# Shaping a minibinder against a HAD family hydrolase

A tryptophan, with its broad, flat ring, marks the binding site on this target, a HAD family hydrolase from Gammaproteobacteria. Around it lie other hydrophobic side chains and several glutamates.

The target sequence: MERDLVTEKTYLFDWGDTLMRDFSDQAGKMCDWQKLEAMPNAQKALASLSQASQIYVATGAQQSTPKEIERAFERVGLAKYISGYYCPANLALQKGDAGFLPAILSKINQPAENCCMVGDNWERDIVPALEIGMQTIWYQSESPSLMHETVRCIKNLKDLIE

The starting binder, 82 residues long: QNFPPGMSPVARVLYQYAQIMLKAAKGMKKKARKKVEKQLRKIQKQLLALAGVKDLKKRRKAVYKALKQLMKIEKKVERALQ

A model of the two together, with the target as the first chain:
């Protein structure tokens, strides 16, 4: 009997304010900014997860190509942990469209129940993932403690290190 | 827990969140508990009604409103139990 090693967990991460800081005073594509900064403990978390899991970026970035996104992750030393990048440019869909996440799951050949969305935005990251049966981790600093019993919340990416 | 057919996974998650708070509220003083329980059951009724809402944008907006209300109520519950 052959088991698919990636079926146990595959991670989809949002980009801005999840893996890399989205500075509010900067304009244009993040990949073109003079200063790029990984979120705290992003490297440690991705290094740990990538030992047993495939990691993908799922971003709504309108103007960035997959190669431009990869180059931004190279600049902060995270690209080596990431198996692929999905965005409007290579999906022909907008983040928030009902088909956005299903298209990614189809391309990576994974059922929703084997995938986990990690993101900071309830409406853009968590809701769409829950709607299709993905696991979710809501990355934000102010989650109430009882909510964690129904929606996993983390305040720092190091909480992904088991 | 009997959910109507067509209730979205997100609405079910928030309903369960309210249910967890109802259990935690049992530790509150009776007068404050009754106020919180009334608020939580009203939100649960609204979440159940979303099973009949097919417009995705409208449903997501209602879910977000319910989330914000539940998080605010939990802060009240946590303060009351300290």
């Amino acid at each position: 009997m052959e088991r698919d090693l990636v079926t146990e967990k595959t991670y989809l991460f949002d980009w801005g304010d999840t893996l890399m800081r989205d500075f509010s005073d900067q304009a244009g594509k993040m990949c073109d900014w003079q200063k790029l900064e990984a979120m705290p403990n992003a490297q440690k978390a991705l290094a740990s997860l990538s030992q047993a899991s495939q990691i993908y970026v799922a971003t709504g970035a309108q103007q960035s190509t997959p190669k431009e996104i990869e180059r931004a992750f190279e600049r902060v030393g995270l690209a080596k942990y990431i198996s692929g990048y999905y965005c409007p440019a290579n999906l022909a869909l907008q983040k928030g469209d009902a088909g956005f996440l299903p298209a990614i799951l189809s391309k990576i050949n994974q059922p929703a129940e084997n995938c986990c969305m990690v993101g900071d935005n309830w409406e853009r990251d968590i809701v769409p993932a829950l709607e299709i049966g993905m696991q979710t981790i809501w990355y934000q600093s102010e989650s109430p403690s009882l909510m964690h019993e129904t929606v996993r919340c983390i305040k720092n990416l190091k909480d992904l290190i088991e | 827990q009997n959910f109507p057919p067509g209730m979205s996974p997100v609405a079910r998650v928030l309903y369960q969140y309210a249910q967890i708070m109802l259990k935690a509220a049992k530790g509150m003083k009776k007068k404050a508990r009754k106020k919180v329980e009334k608020q939580l059951r009203k939100i649960q009724k609204q979440l159940l009604a979303l099973a009949g809402v097919k417009d995705l944008k409208k449903r997501r907006k209602a879910v977000y409103k319910a989330l914000k209300q539940l998080m605010k109520i939990e802060k009240k519950v946590e303060r009351a139990l300290q």

The binder meets that tryptophan, Trp122, and the surrounding surface with its first and third helices. Each round mutates the working design, meaning the best one so far. All structures and outcomes here come from calculation, not from laboratory measurement.

Round 1. Q: What does Gln16Tyr/Leu56Arg/Glu74Ile do to the binder? Its Gln16 grazes target Thr150, and Leu56 grazes Ala98 and Glu131. Glu74 rests against target Pro144 and Leu146 and hydrogen-bonds to Ser145 and the backbone of Ser145 and Leu146. A: Predicted binding is far weaker, and no reliable pose emerges. Isoleucine cannot make the glutamate's hydrogen bonds, a plausible cause, though the other mutations may contribute.

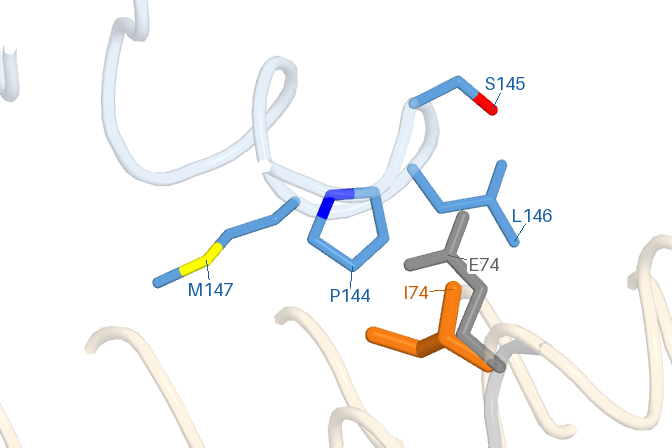
Glu74Ile overlaid on the earlier pose near target Pro144, Ser145, Leu146 and Met147, with the old side chain gray, the new one orange and target residues blue. In every panel, a dashed line is a polar contact in that particular model; the text counts only contacts that most of the models share.

Round 2. Q: How does Pro9Asn/Ile20Phe/Arg60Gln fare? Pro9 touches target Leu130 and Glu131, and Ile20 touches Leu146 and Glu149. Arg60 lies against target Val127, hydrogen-bonds to the Gly96 backbone and forms a salt bridge with Glu131. A: Expected affinity is about the same, so nothing is kept. Asn9 hydrogen-bonds to the Leu130 and Glu131 backbone, binder Ser8 and Val10 gain bonds to Glu131, and Phe20 meets Glu149 and Thr150. Gln60 has no lasting contact, so gains and losses may cancel.

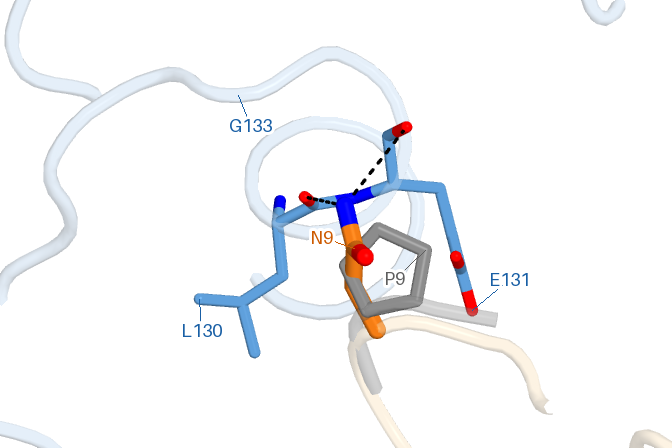
Pro9Asn beside target Leu130, Glu131 and Gly133.

Round 3. Q: What about Glu74Asp, which shortens the acid lying against target Pro144, Ser145 and Leu146? A: Predicted binding hardly changes, and the starting design stays. Asp74 still touches Pro144 and Leu146, but now hydrogen-bonds to the backbone of Leu146 and Met147. These residues lie at the start of a target helix, where exposed backbone NH groups probably welcome either carboxylate.

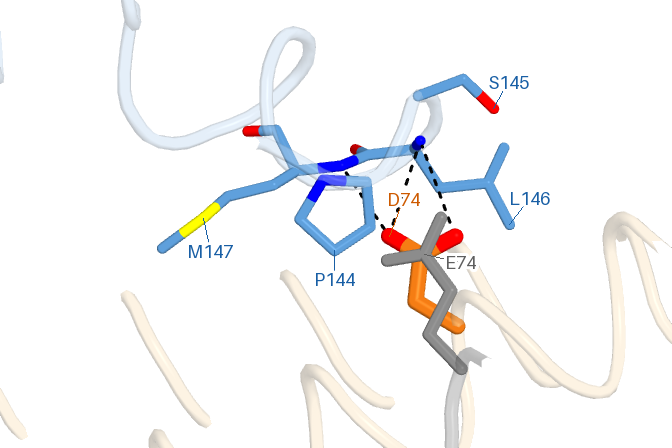
Glu74Asp with target Pro144, Ser145, Leu146 and Met147.

Round 4. Q: What happens with Leu14Met/Ile20Val/Glu74Asp? Leu14 sits on target Trp122, Ile20 on Leu146 and Glu149, and Glu74 on the stretch from Pro144 to Leu146. A: This variant is predicted to bind more tightly and becomes the working design. Met14 and Val20 keep the old partners, and Asp74 bonds as in round 3. Binder Tyr17 gains target Thr150, while Met21 and Ala24 reach Leu146. The shorter side chains may let the helices settle closer as flexible methionine adapts to the tryptophan. Since Asp74 alone is neutral, the gain seems to need at least one of its companions.

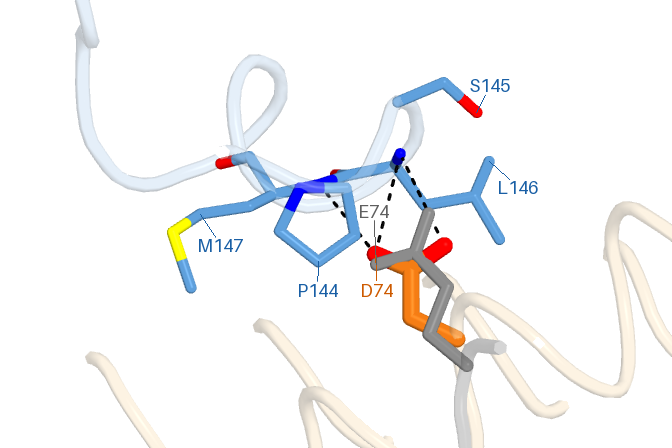
Glu74Asp facing target Pro144, Ser145, Leu146 and Met147.

Round 5. Q: What follows from Val63Glu, at a third-helix position that only brushes target Trp122? A: The mutation is predicted to stabilize the complex and joins the working design. Glu63 ends up near target Glu131, a like charge. Meanwhile, binder Val10 loses contact with Trp122, and Val13 with Thr150. These contacts do not explain the improvement.

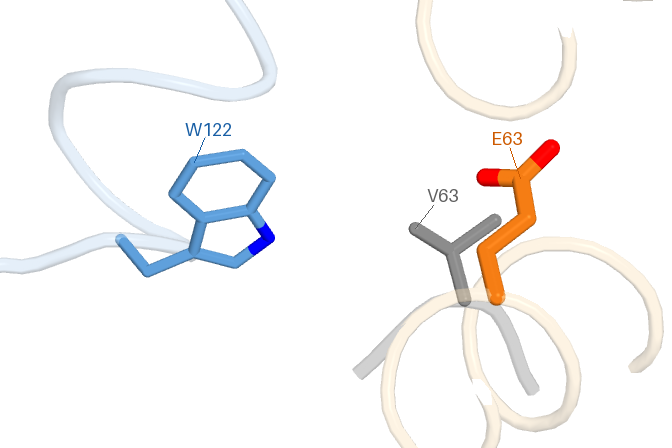
Val63Glu near target Trp122.

Round 6. Q: How does Val10Phe/Tyr64Glu/Val77Ile compare? Val10 nestles among target Val127, Leu130 and Glu131, Tyr64 lies on Trp122 and Glu123, and Val77 touches Leu146. A: It is far inferior by the score, with no dependable placement on the target. Phenylalanine may be too bulky for the valine's niche, and Glu64 would trade an aromatic contact for an acid beside Glu123. Neither explanation is tested separately.

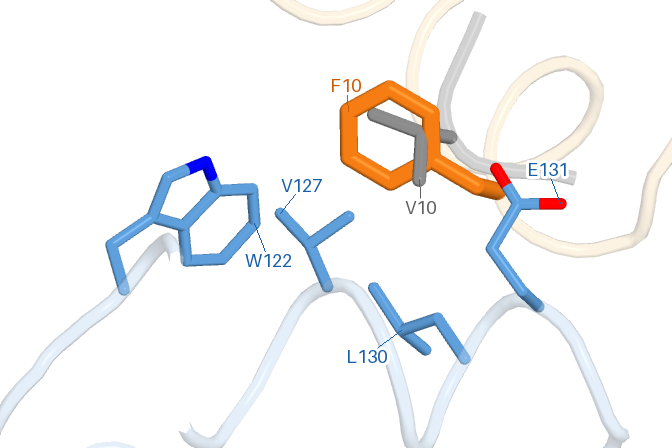
Val10Phe with target Trp122, Val127, Leu130 and Glu131.

Round 7. Q: What does Val77Ile do alone, enlarging a side chain that touches target Leu146? A: Predicted binding is essentially unchanged, and Val77 stays. Isoleucine touches the same leucine, so its extra carbon appears to fit without adding much. This points to the mutations at 10 or 64 as the likelier trouble in round 6.

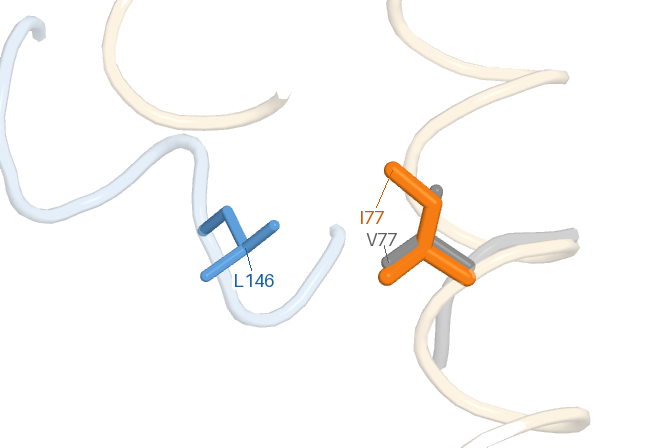
Val77Ile against target Leu146.

Round 8. Q: What is the effect of Gln16Thr, where the glutamine only skims target Thr150? A: The two designs are about level by the score, so the mutation is dropped. Thr16 does rest against Thr150, but this small contact apparently adds little.

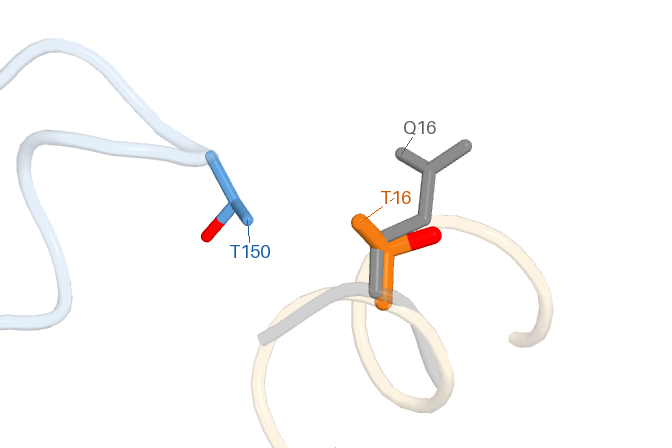
Gln16Thr next to target Thr150.

Round 9. Q: What comes of Met21Trp/Tyr64Asn/Glu78Thr? Met21 contacts target Leu146, Tyr64 covers Trp122 and Glu123, and Glu78 touches and hydrogen-bonds to Ser145. A: The set is expected to reduce affinity sharply. The binder shifts, with Trp21 on Ser145, Asn64 bonding to Glu123 but leaving Trp122, and Thr78 holding nothing consistently. Binder Val13 and Gln16 reach target His148, but Tyr17 loses Met147 and Thr150, and Val20 loses Leu146. The new contacts seem a poor exchange for the lost hydrophobic packing.

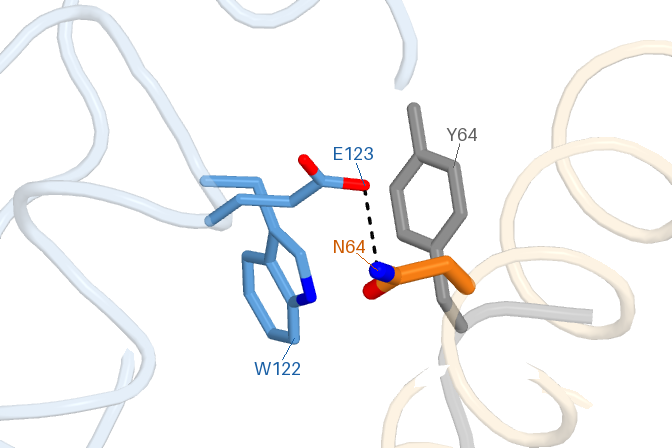
Tyr64Asn with target Trp122 and Glu123.

Round 10. Q: How does the complex respond to Leu67Pro, where the leucine spans target Trp122 and Trp138? A: The variant is predicted to bind much more weakly. Pro67 reaches only Trp122, and binder Tyr64 loses its own contact with that ring. Proline has less reach and lacks the backbone NH that a helix relies on, so it probably both thins the packing and distorts the third helix.

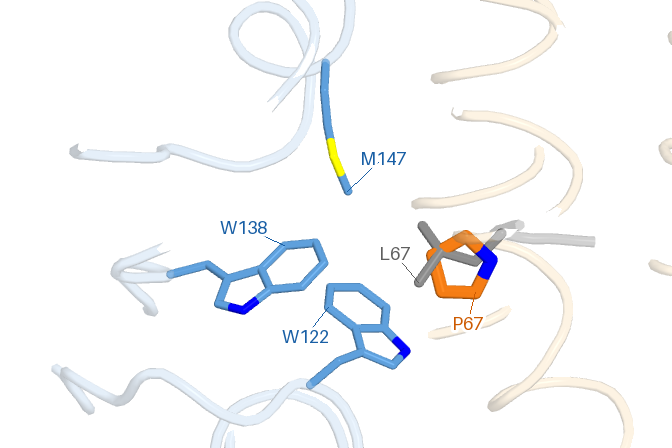
Leu67Pro among target Trp122, Trp138 and Met147.

Round 11. Q: What about Asp74Phe? The aspartate touches target Pro144 and Leu146 and hydrogen-bonds to the backbone of Leu146 and Met147. A: This mutation is predicted to destabilize the complex severely, leaving the pose uncertain. A phenyl ring cannot replace those hydrogen bonds and may crowd the target's backbone. With glutamate and aspartate both tolerated, the position seems to call for a hydrogen-bond acceptor despite its greasy neighbors.

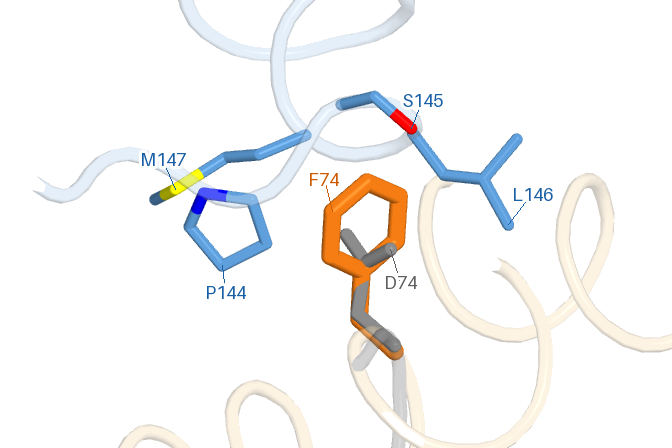
Asp74Phe overlaid on the earlier pose, with target Pro144, Ser145, Leu146 and Met147.

Round 12. Q: Where does Val10Lys/Tyr17Trp/Met21Phe lead? Val10 meets target Val127, Leu130 and Glu131, Tyr17 lies across Leu146, Met147 and Thr150, and Met21 touches Leu146. A: Predicted binding is much weaker, and the binder has no clear position. Lysine brings a charge into a partly hydrophobic niche, and the larger rings may compete for room around Leu146. Any of these could be responsible.

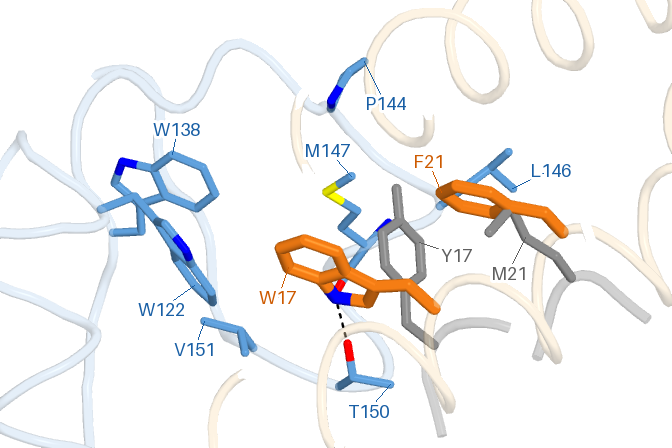
Tyr17Trp/Met21Phe with target Trp122, Trp138, Pro144, Leu146, Met147, Thr150 and Val151.

Round 13. Q: What does Gln16Met change, given the glutamine's faint contact with target Thr150? A: Expected affinity stays about where it is, and Gln16 remains. Methionine also just grazes Thr150. Together with the threonine result, this suggests a tolerant position at the edge of the interface.

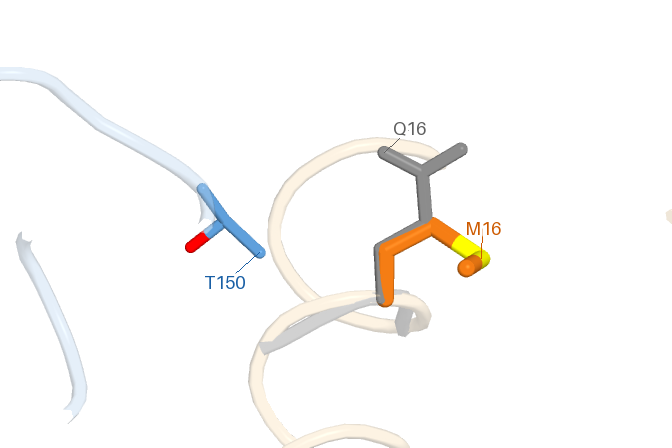
Gln16Met beside target Thr150.

Round 14. Q: How does Tyr17Arg/Met71Leu/Glu78Arg perform? Tyr17 contacts target Leu146, Met147 and Thr150, Met71 rests on Trp138 and Pro144, and Glu78 bonds to Ser145. A: By the score it is far inferior, and no trustworthy pose is found. Arg17 would put a charge on a largely hydrophobic patch, Leu71 may lack methionine's reach, and Arg78 replaces a hydrogen-bond acceptor with a donor. Their effects cannot be separated.

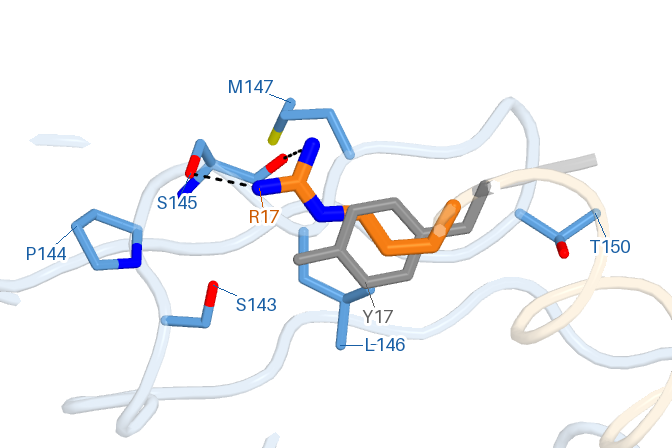
Tyr17Arg with target Ser143, Pro144, Ser145, Leu146, Met147 and Thr150.

Round 15. Q: What results from Ser8Glu/Tyr17Phe/Asp74Ile? Ser8, in a loop, brushes target Glu131. Tyr17 covers Leu146, Met147 and Thr150, and Asp74 bonds to the Leu146 and Met147 backbone. A: The combination is expected to reduce affinity greatly, and its placement is unresolved. Losing the acid at 74 is the leading suspect, in line with rounds 1 and 11. Repulsion between Glu8 and target Glu131, or the missing tyrosine hydroxyl, could also matter.

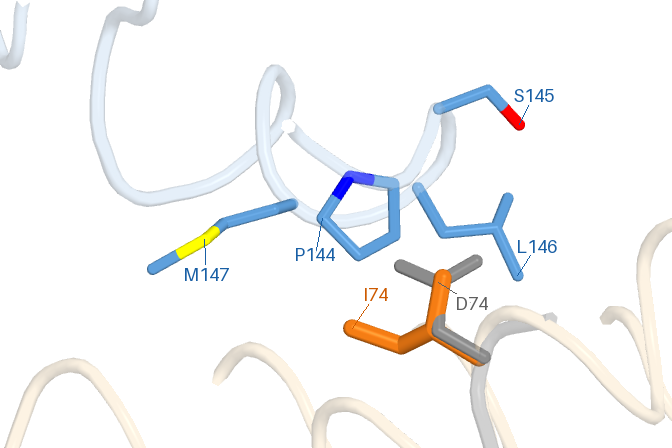
Asp74Ile overlaid on the earlier pose, near target Pro144, Ser145, Leu146 and Met147.

The best design overall is the working design from round 5, carrying Leu14Met/Ile20Val/Val63Glu/Glu74Asp. Its predicted binding is far stronger than that of the starting design, and its interface is modelled with confidence.

The final sequence: QNFPPGMSPVARVMYQYAQVMLKAAKGMKKKARKKVEKQLRKIQKQLLALAGVKDLKKRRKAEYKALKQLMKIDKKVERALQ

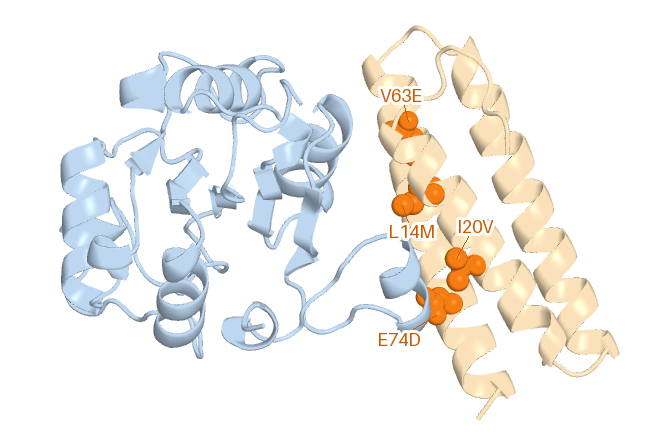
The whole final complex, with the target pale blue, the binder pale orange and side chains that differ from the start as orange spheres.

So what does this target want? The predictions favor hydrophobic cover over two patches. Binder Met14, Tyr64, Leu67 and Met71 lie over target Trp122 and Trp138, while binder Tyr17, Val20, Met21, Ala24 and Val77 surround target Leu146. Compact Pro9 and Val10 add packing by target Leu130.

They also favor an acid at binder position 74, bonding to the target backbone around Leu146, with Glu78 nearby at target Ser145. Glu63 is favored too, for no evident structural reason, while positions 16 and 77 accept modest swaps with little effect.

The clearest things to avoid are a bulky hydrophobic residue at 74 and proline at 67. Large or charged residues at 10, aromatic rings at 21, and replacements for Tyr17, Tyr64 or Glu78 also look risky, though that evidence comes only from combined mutations.